# Shaping a helical minibinder against a Babesia ovis protein

A tyrosine stood on one helix of the binding site, with a phenylalanine and a proline from the starting binder resting against it. It belonged to the target, a putative phytoene synthase from Babesia ovis, and the binder was a chain of 84 residues with four helices. All structures and binding effects described here came from computer models, and none was an experimental result.

Target sequence, possibly a single domain: MRIIGISSDEQIALGYVTNRSKYLLERLKAVEAMFNENVHRGIHELALTFKTMIYSILSCYKLVFGSVDANLRCHMRKTVFQFLAILKQSIETAPKSQLLPKHLAEIKQEMQEISHSFETFGLSFAPLLQEVFAT

Starting binder sequence: SSEELIALVVALQKRIVRLQKKIFVKSGKKFDPIEELFDEDSDDPEIEALKKELKSTMEKEAAVFKAAKDEGLAEEATEALSSV

Predicted starting complex, target first:
């Protein structure tokens, strides 16, 4: 007879990260839906939401499971890639009148700063920014 | 009750996100919850109160999640945020 529904500790930790990453991505899509008339401000809000929620996931995970491990980092890298795809699409679809070259420079600098702050987690993504800002 | 524990995990996680965002916006400074709490003291008592509240809320969320796990509810607690 098989008992169904009991997860191992590793599966619980994976579910914890996976489901909180799904929530993060849903929040990012909600922010994107509200861009409307000020895409530059909207992209800043997107970046702030991303930064805030990654820090929240990492810090809460550490308190619950005791360490930040390779499994957590692997899943968080997938979330970082998904954010960068959203960011790239937001830049590509923005009206050019709403996203001037100086705005792009400011967004790029903000993203480089976030990437630098993620170095201690092993989640730096600065090399990927060239593709995101390619026209 | 089981429902109360799961609801509390969700509420605390949402509060943690809100508090951390407030700190980033008001201070403009890095907060590294993995290595340390804030490395620098602030002259702004509102920021210091937010830091204390964030620390307390994160500790409570961890304790409530562990209580849910002890009740066999860990999977439900992990899924609750993403099921809405």
């Amino acid at each position: 007879m098989r008992i169904i529904g009991i997860s191992s500790d590793e599966q619980i930790a994976l579910g914890y990260v996976t489901n909180r990453s799904k929530y993060l991505l849903e929040r990012l899509k909600a922010v994107e839906a509200m861009f409307n008339e000020n895409v530059h401000r909207g992209i800043h809000e997107l970046a702030l939401t991303f930064k805030t929620m990654i820090y929240s996931i990492l810090s809460c995970y550490k308190l619950v499971f005791g360490s930040v491990d390779a499994n957590l980092r692997c899943h968080m890298r997938k979330t970082v890639f998904q954010f960068l795809a959203i960011l790239k699409q937001s830049i590509e679809t923005a009206p050019k009148s709403q996203l001037l070259p100086k705005h792009l420079a400011e967004i790029k600098q903000e993203m480089q700063e976030i990437s630098h702050s993620f170095e201690t987690f092993g989640l730096s993504f600065a090399p990927l920014l060239q593709e995101v800002f390619a026209t | 009750s089981s429902e109360e524990l799961i609801a509390l995990v969700v509420a605390l996680q949402k509060r943690i996100v809100r508090l951390q965002k407030k700190i980033f916006v008001k201070s403009g400074k890095k907060f590294d919850p993995i290595e340390e709490l804030f490395d620098e003291d602030s002259d702004d008592p509102e920021i210091e109160a937010l830091k204390k509240e964030l620390k307390s809320t994160m500790e409570k969320e961890a304790a409530v999640f562990k209580a849910a796990k002890d009740e066999g509810l860990a999977e439900e607690a992990t899924e609750a945020l993403s099921s809405v």

That tyrosine was target Tyr55. Binder helix 1 ran along the target from Glu45 to Cys60, helix 3 covered target Leu63 and Val64, and helix 4 lay along the target from Ser7 to Lys22. Each variant was made from, and compared with, the best design so far, called the current lead.

## Helix 1 and target Glu45

The first variant, K21R, came out ahead in the prediction and became the current lead. Binder Lys21 had formed a salt bridge with target Glu45 and leaned on target Leu48, and arginine kept both contacts. Its longer reach and broader charged group may have suited the glutamate better. Small packing changes also appeared elsewhere, so the contacts did not settle the cause.

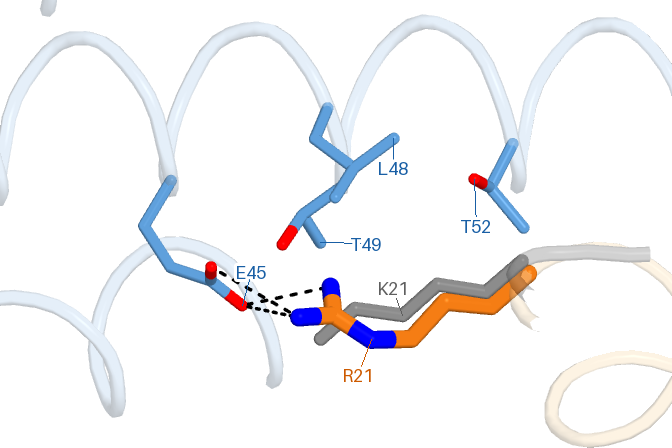
K21R, with the old side chain in gray, the new one in orange, and target Glu45, Leu48, Thr49 and Thr52 in blue. Each close-up shows one of several predicted models, with close polar atoms joined by dashes; the discussion ignores those that don't recur across predictions.

## Around target Tyr16 and Asn19

Together, F65L, K66M and L81F were predicted to be very harmful. In the current lead, binder Phe65 rested on target Tyr16, binder Leu81 lay against target Tyr16, Asn19 and Arg20, and binder Lys66 only grazed target Val64. The variant could not be placed reliably on the target and was dropped. Removing one ring and adding another may have spoiled the fit around target Tyr16.

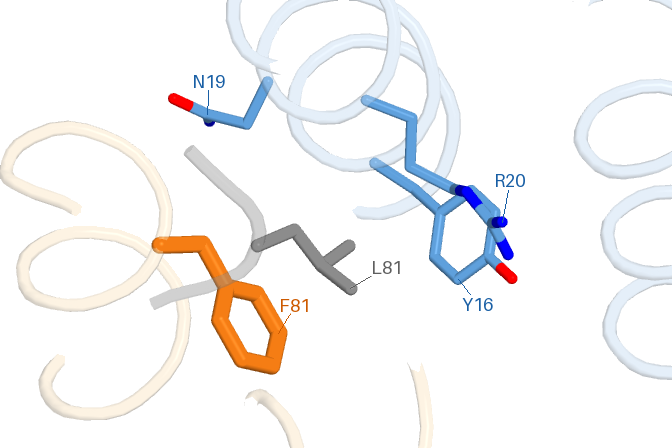
L81F near target Tyr16, Asn19 and Arg20, with the variant superimposed on the earlier design's pose.

E79K was predicted to be harmless, though it brought no gain and was not kept. On binder helix 4, glutamate and lysine alike only brushed target Asn19, which probably explained why reversing the charge mattered so little.

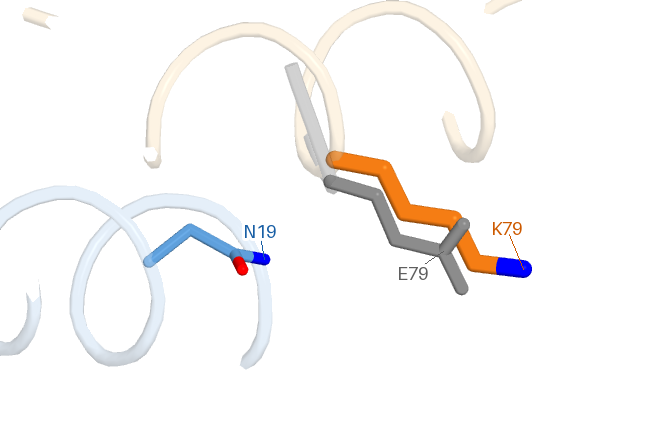
E79K beside target Asn19.

The variant combining I16A, E59Q and F65R came out far behind in the prediction. Binder Ile16, Glu59 and Phe65 had rested on target Cys60, Leu63 and Tyr16, respectively, and no dependable binding arrangement emerged after the swaps. Alanine offered less nonpolar surface than isoleucine, and arginine brought a charge where a ring had been. Either could have been costly, but their effects were not separated.

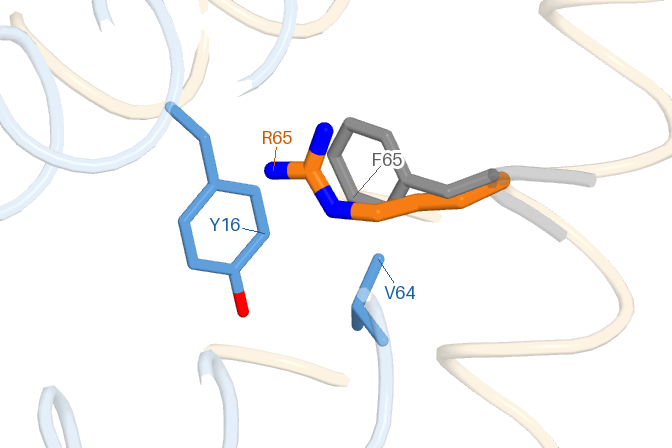
F65R near target Tyr16 and Val64, with the variant overlaid on the earlier design's pose.

## The target surface from Lys51 to Val64

K30N, D32K and E61Y were predicted to be helpful as a set, and all three entered the current lead. In the loop after binder helix 1, Lys30 had lacked a steady partner, whereas Asn30 hydrogen-bonded to target Lys51. Binder Asp32 had only skimmed target Tyr55, whereas Lys32 made a backbone hydrogen bond with it.

On helix 3, binder Glu61 had hydrogen-bonded to target Tyr16 and formed a salt bridge with target Arg20. Tyrosine instead settled on target Cys60 and Val64, while binder Gln13 picked up a hydrogen bond to target Tyr16. Covering nonpolar surface may have repaid the lost salt bridge, although the gain could equally have come from the loop.

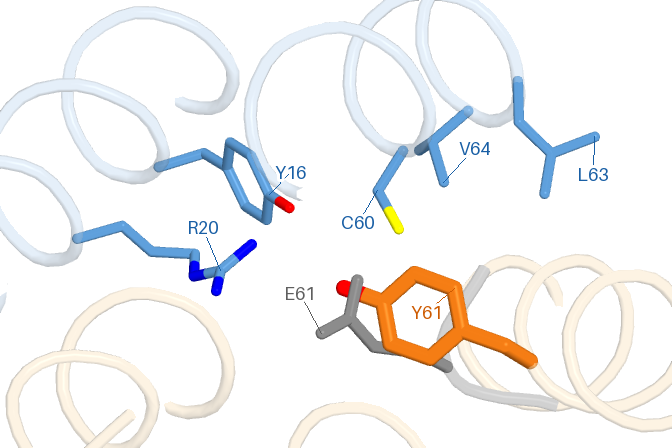
E61Y among target Tyr16, Arg20, Cys60, Leu63 and Val64.

With R21H, F24I and Y61T, the design fell far behind the current lead in the prediction. Binder His21 still touched target Leu48 but lost the salt bridge to Glu45, as might be expected of a shorter, mostly neutral side chain. Binder Ile24 kept the phenylalanine's partners, target Lys51, Thr52 and Tyr55, and added Leu48. Binder Thr61 lost the tyrosine's hold on target Cys60 and Val64. The two losses offered a plausible explanation, though isoleucine may also have fitted less well than a flat ring.

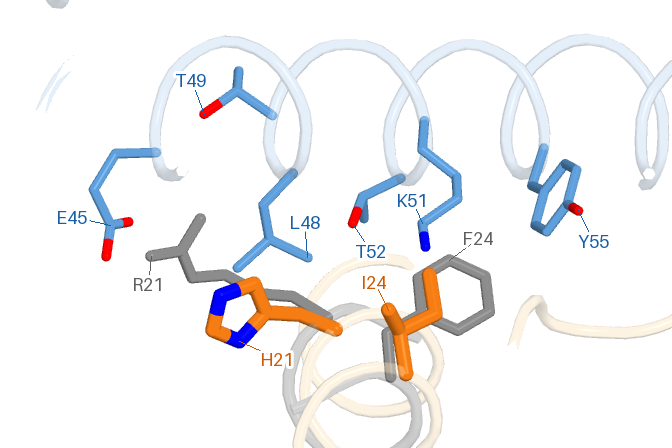
F24I and R21H with target Glu45, Leu48, Lys51, Thr52 and Tyr55.

## Helix 4 and the region after helix 1

I34Y, E75M and E79D left the prediction about level and were not carried forward. At binder position 34, isoleucine had touched target Tyr55, while tyrosine lay on target Ser59 and Leu63. Binder Met75 exchanged the glutamate's hydrogen bond to target Ser7 for packing against Ser7 and Ile12, and binder Asp79 stayed at the fringe of target Asn19. The new contacts seemed worth about as much as the old.

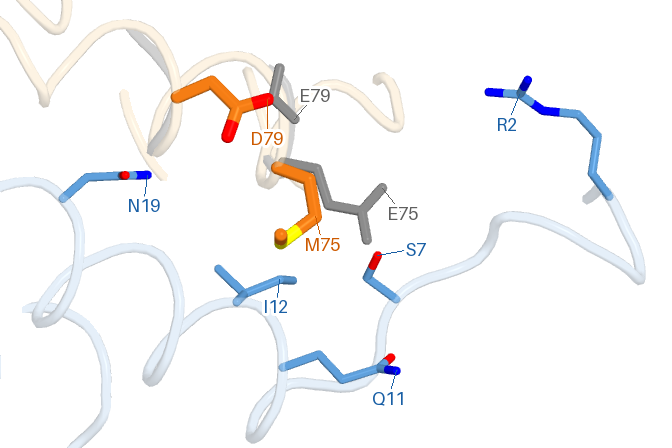
E75M and E79D with target Arg2, Ser7, Gln11, Ile12 and Asn19.

On its own, E75N was predicted to be harmless, and the current lead stood. Binder Asn75 gave up the hydrogen bond to target Ser7 and made only glancing contact with target Gln11 and Ile12. That bond apparently contributed little, as is common when water can serve as an alternative partner.

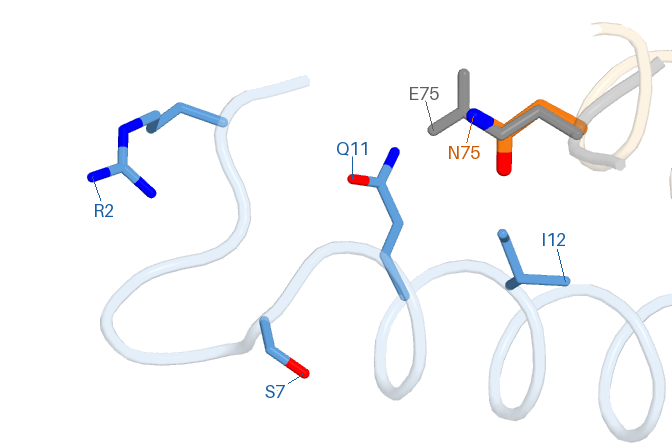
E75N near target Arg2, Ser7, Gln11 and Ile12.

The variant carrying V17L, K32Y and P33M came out roughly even in the prediction and was set aside. Binder Leu17 kept valine's contact with target Met53 and also reached Thr52. Binder Tyr32 lost the backbone hydrogen bond to target Tyr55, made one to Thr120, and lay against His116 and Ser117. Binder Met33 pressed on target Thr120, which proline had only grazed. Touching more of the target did not by itself improve predicted binding.

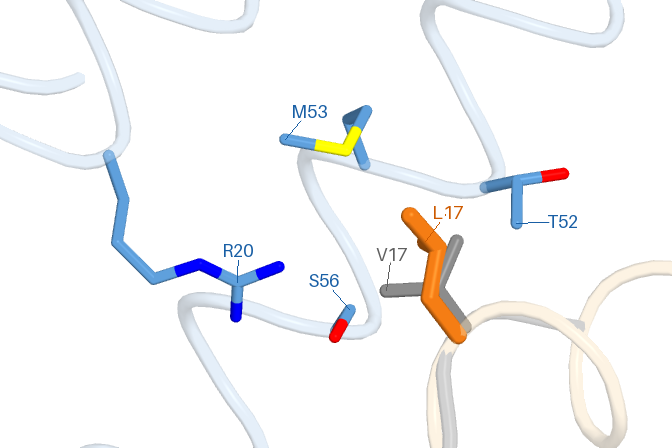
V17L with target Arg20, Thr52, Met53 and Ser56.

L81F, S82W and S83L, at the end of helix 4, were predicted to be harmful and were discarded. Binder Leu81 had nestled against target Tyr16 and Arg20, but phenylalanine found no lasting contact. Binder Trp82 lay on target Met53, whereas serine had touched Asn19, and binder Leu83 lost a faint contact with target Tyr23. Binder Thr78 also came off target Gly15, suggesting that the combined bulk had disturbed the seating of this helix.

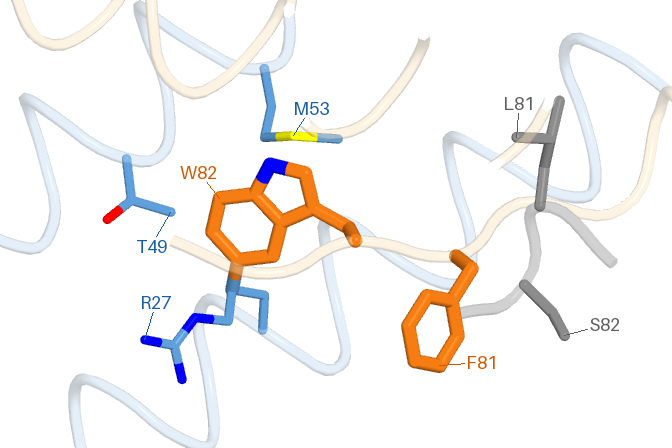
S82W and L81F with target Arg27, Thr49 and Met53, the old binder superimposed on the new pose.

S82D made no real difference to the prediction and was not adopted. Binder Asp82 sat against target Asn19 as serine had, so a small, negatively charged side chain appeared acceptable there.

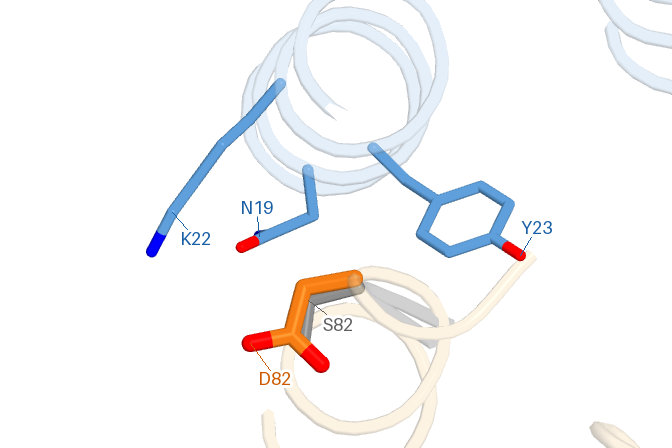
S82D beside target Asn19, Lys22 and Tyr23.

P33A, E79Q and S82R were together predicted to be harmless, leaving the current lead in place. Binder Ala33 and Gln79 remained as marginal as the residues they replaced. Binder Arg82 kept the contact with target Asn19, reached Lys22 and formed a salt bridge with Glu26, while binder Lys32 lost its backbone hydrogen bond to target Tyr55. Gain and loss may have cancelled, or the new bridge may have been worth little.

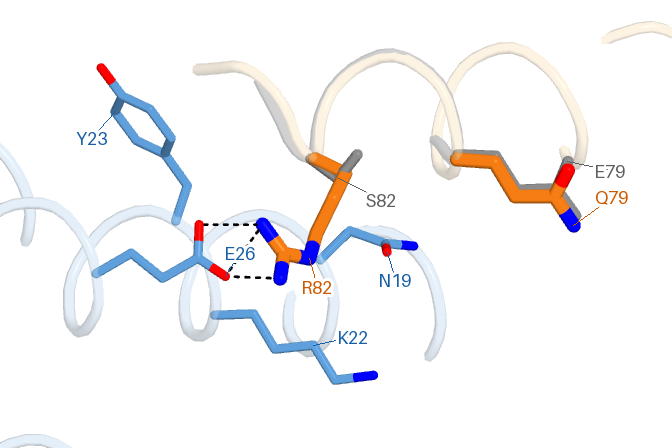
S82R and E79Q with target Asn19, Lys22, Tyr23 and Glu26.

The combination of F31Y, P33S and E75F came out ahead in the prediction and became the current lead. Binder Phe31 had leaned on target Lys51, while Tyr31 made a backbone hydrogen bond with target Tyr55. Binder Ser33, like proline, hardly met the target, and binder Phe75 lost the bond to target Ser7 and merely skimmed Arg2, Gln11 and Ile12.

Nearby, binder Asn30 gained packing against target Glu113 and Ile114, and binder Lys32 against target His116, although binder Ile34 left target Tyr55. A better-seated loop was one reasonable reading, but no single swap could be credited. Earlier variants had removed the proline without a gain.

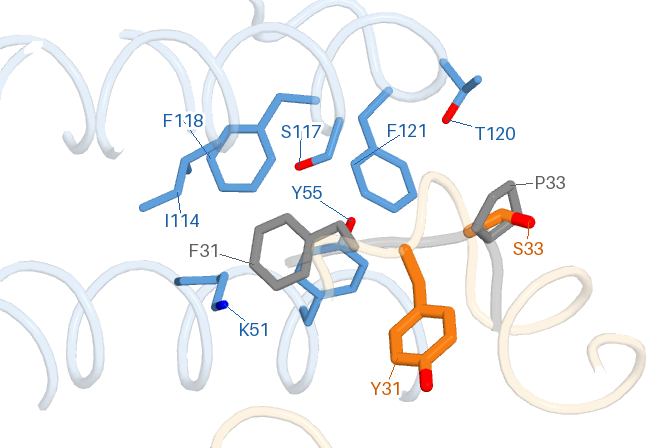
F31Y and P33S with target Lys51, Tyr55, Ile114, Ser117, Phe118, Thr120 and Phe121.

## The binding faces of helices 1 and 3

V17T was predicted to be harmless but did not displace the current lead. Binder Val17 had rested on target Met53. Threonine, similar in shape but bearing a hydroxyl, hydrogen-bonded to target Arg20 and Ser56 instead. With both polar and nonpolar partners in reach, this position seemed able to use either chemistry.

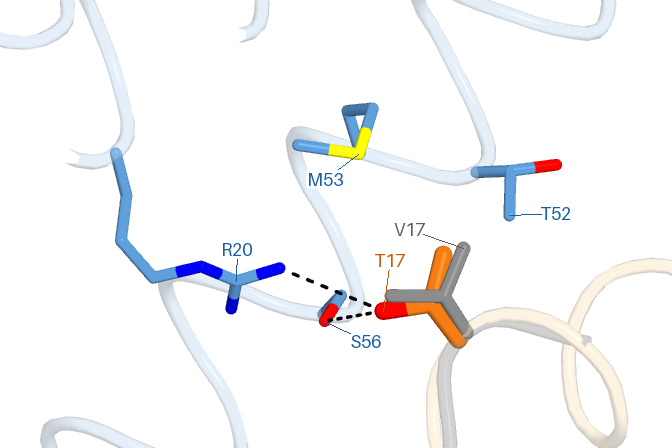
V17T among target Arg20, Thr52, Met53 and Ser56.

S33V, A62W and F65M were jointly predicted to be very harmful. Binder position 33 stayed peripheral, and binder Trp62 touched target Leu63 as alanine had. Binder Phe65 had fitted against a nonpolar cluster of target Ile12, Val64 and the target's own Phe65, of which methionine kept only Val64. Binder Thr78 also lost its packing against target Ile12 and Gly15. The missing ring, crowding by tryptophan, or both could have been responsible.

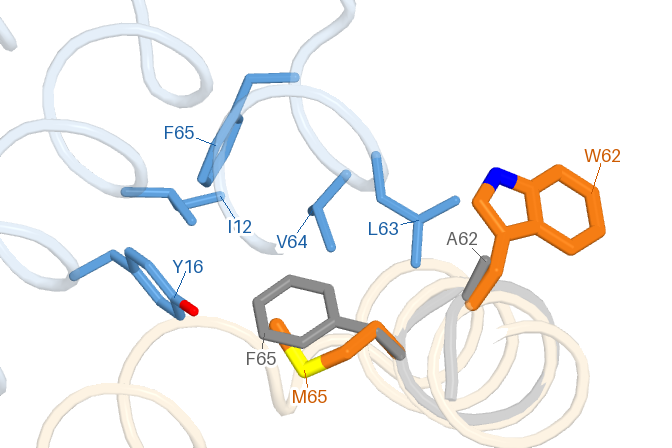
F65M and A62W with target Ile12, Tyr16, Leu63, Val64 and Phe65.

The prediction put I16L, R21K and F24H far behind the current lead. The binder shifted on the target: its Leu16 lost target Cys60, its His24 lost target Lys51, Thr52 and Tyr55, and its Lys21 left target Glu45 and Leu48 to graze Arg2 and Ile4. Hydrogen bonds to target Tyr55 and Ser56 also disappeared. Because lysine had bridged to target Glu45 in the starting design, the altered branching at binder position 16 or the more polar ring at 24 seemed likelier causes of the shift.

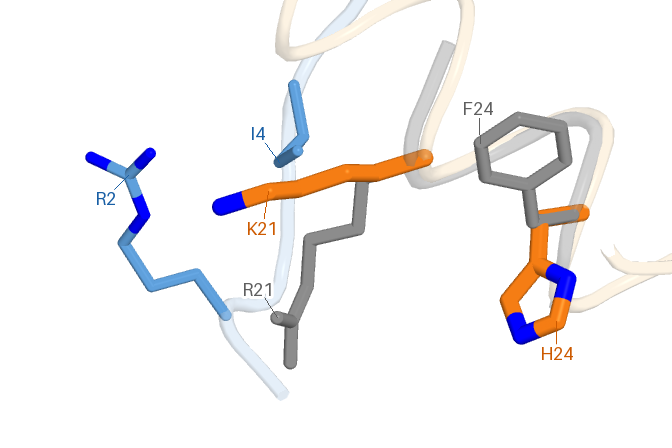
R21K and F24H with target Arg2 and Ile4, the old binder overlaid on the new pose.

Q13M, Q20I and K32D came out about level in the prediction and were not kept. Binder Gln13 had hydrogen-bonded to target Tyr16, Arg20 and Ser56, whereas methionine lay against Arg20 and Cys60. Binder Gln20 had bonded to target Ser56 and Ser59, whereas isoleucine fitted against Thr52, Tyr55 and Ser56. Binder Asp32 kept a backbone hydrogen bond with target Thr120 but lost His116. Nonpolar packing may have compensated for the missing hydrogen bonds.

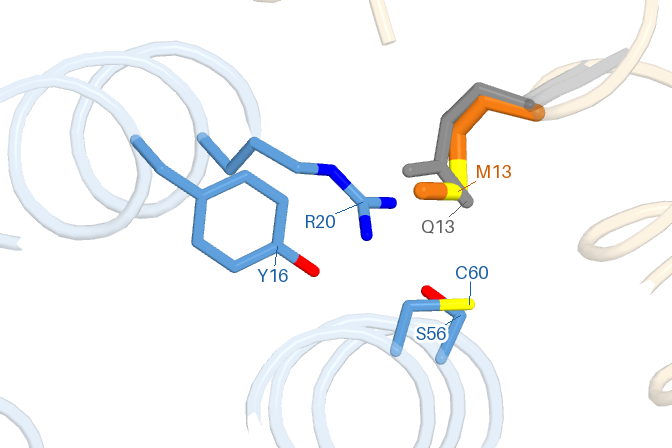
Q13M with target Tyr16, Arg20, Ser56 and Cys60.

## The whole interface

The best design overall carried K21R, K30N, F31Y, D32K, P33S, E61Y and E75F. It came out far ahead of the start in the prediction, and its interface was modelled with confidence.

Final binder sequence: SSEELIALVVALQKRIVRLQRKIFVKSGKNYKSIEELFDEDSDDPEIEALKKELKSTMEKYAAVFKAAKDEGLAFEATEALSSV

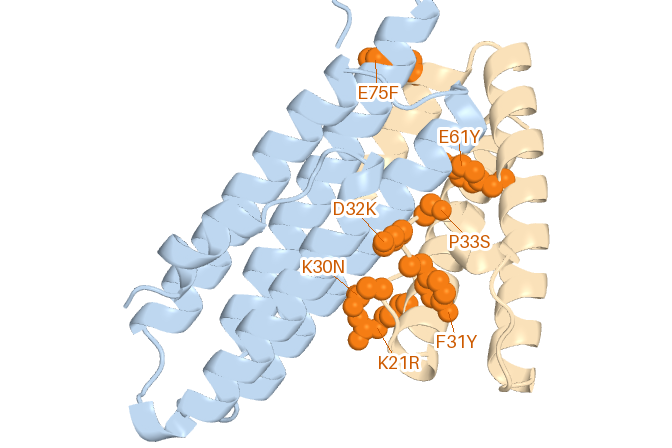
The final complex, with the target in pale blue, the binder in pale orange, and side chains that differ from the start as orange spheres.

The predictions favored a binder with well-fitted nonpolar side chains: Ile16 on target Cys60, Phe24 beside target Tyr55, Tyr61 over target Cys60 and Val64, Phe65 in the cluster around target Ile12, and Leu81 on target Tyr16. Every variant that replaced one of these fell behind, although always with other swaps present. The only gain traced to a single swap was arginine over lysine at binder position 21, facing target Glu45. A binder loop containing Asn30, Tyr31 and Lys32 was also favored as part of combined changes, spanning target Lys51, Tyr55 and the stretch from Glu113 to Thr120.

Binder positions 13, 17 and 20 accepted either hydrogen-bonding or nonpolar side chains, and positions 33, 75, 79 and 82 tolerated varied chemistry. The predictions argued against combinations that stripped the binder's aromatic side chains from positions 24, 61 or 65, broke the salt bridge to target Glu45, or loaded the end of helix 4 with bulky hydrophobic residues.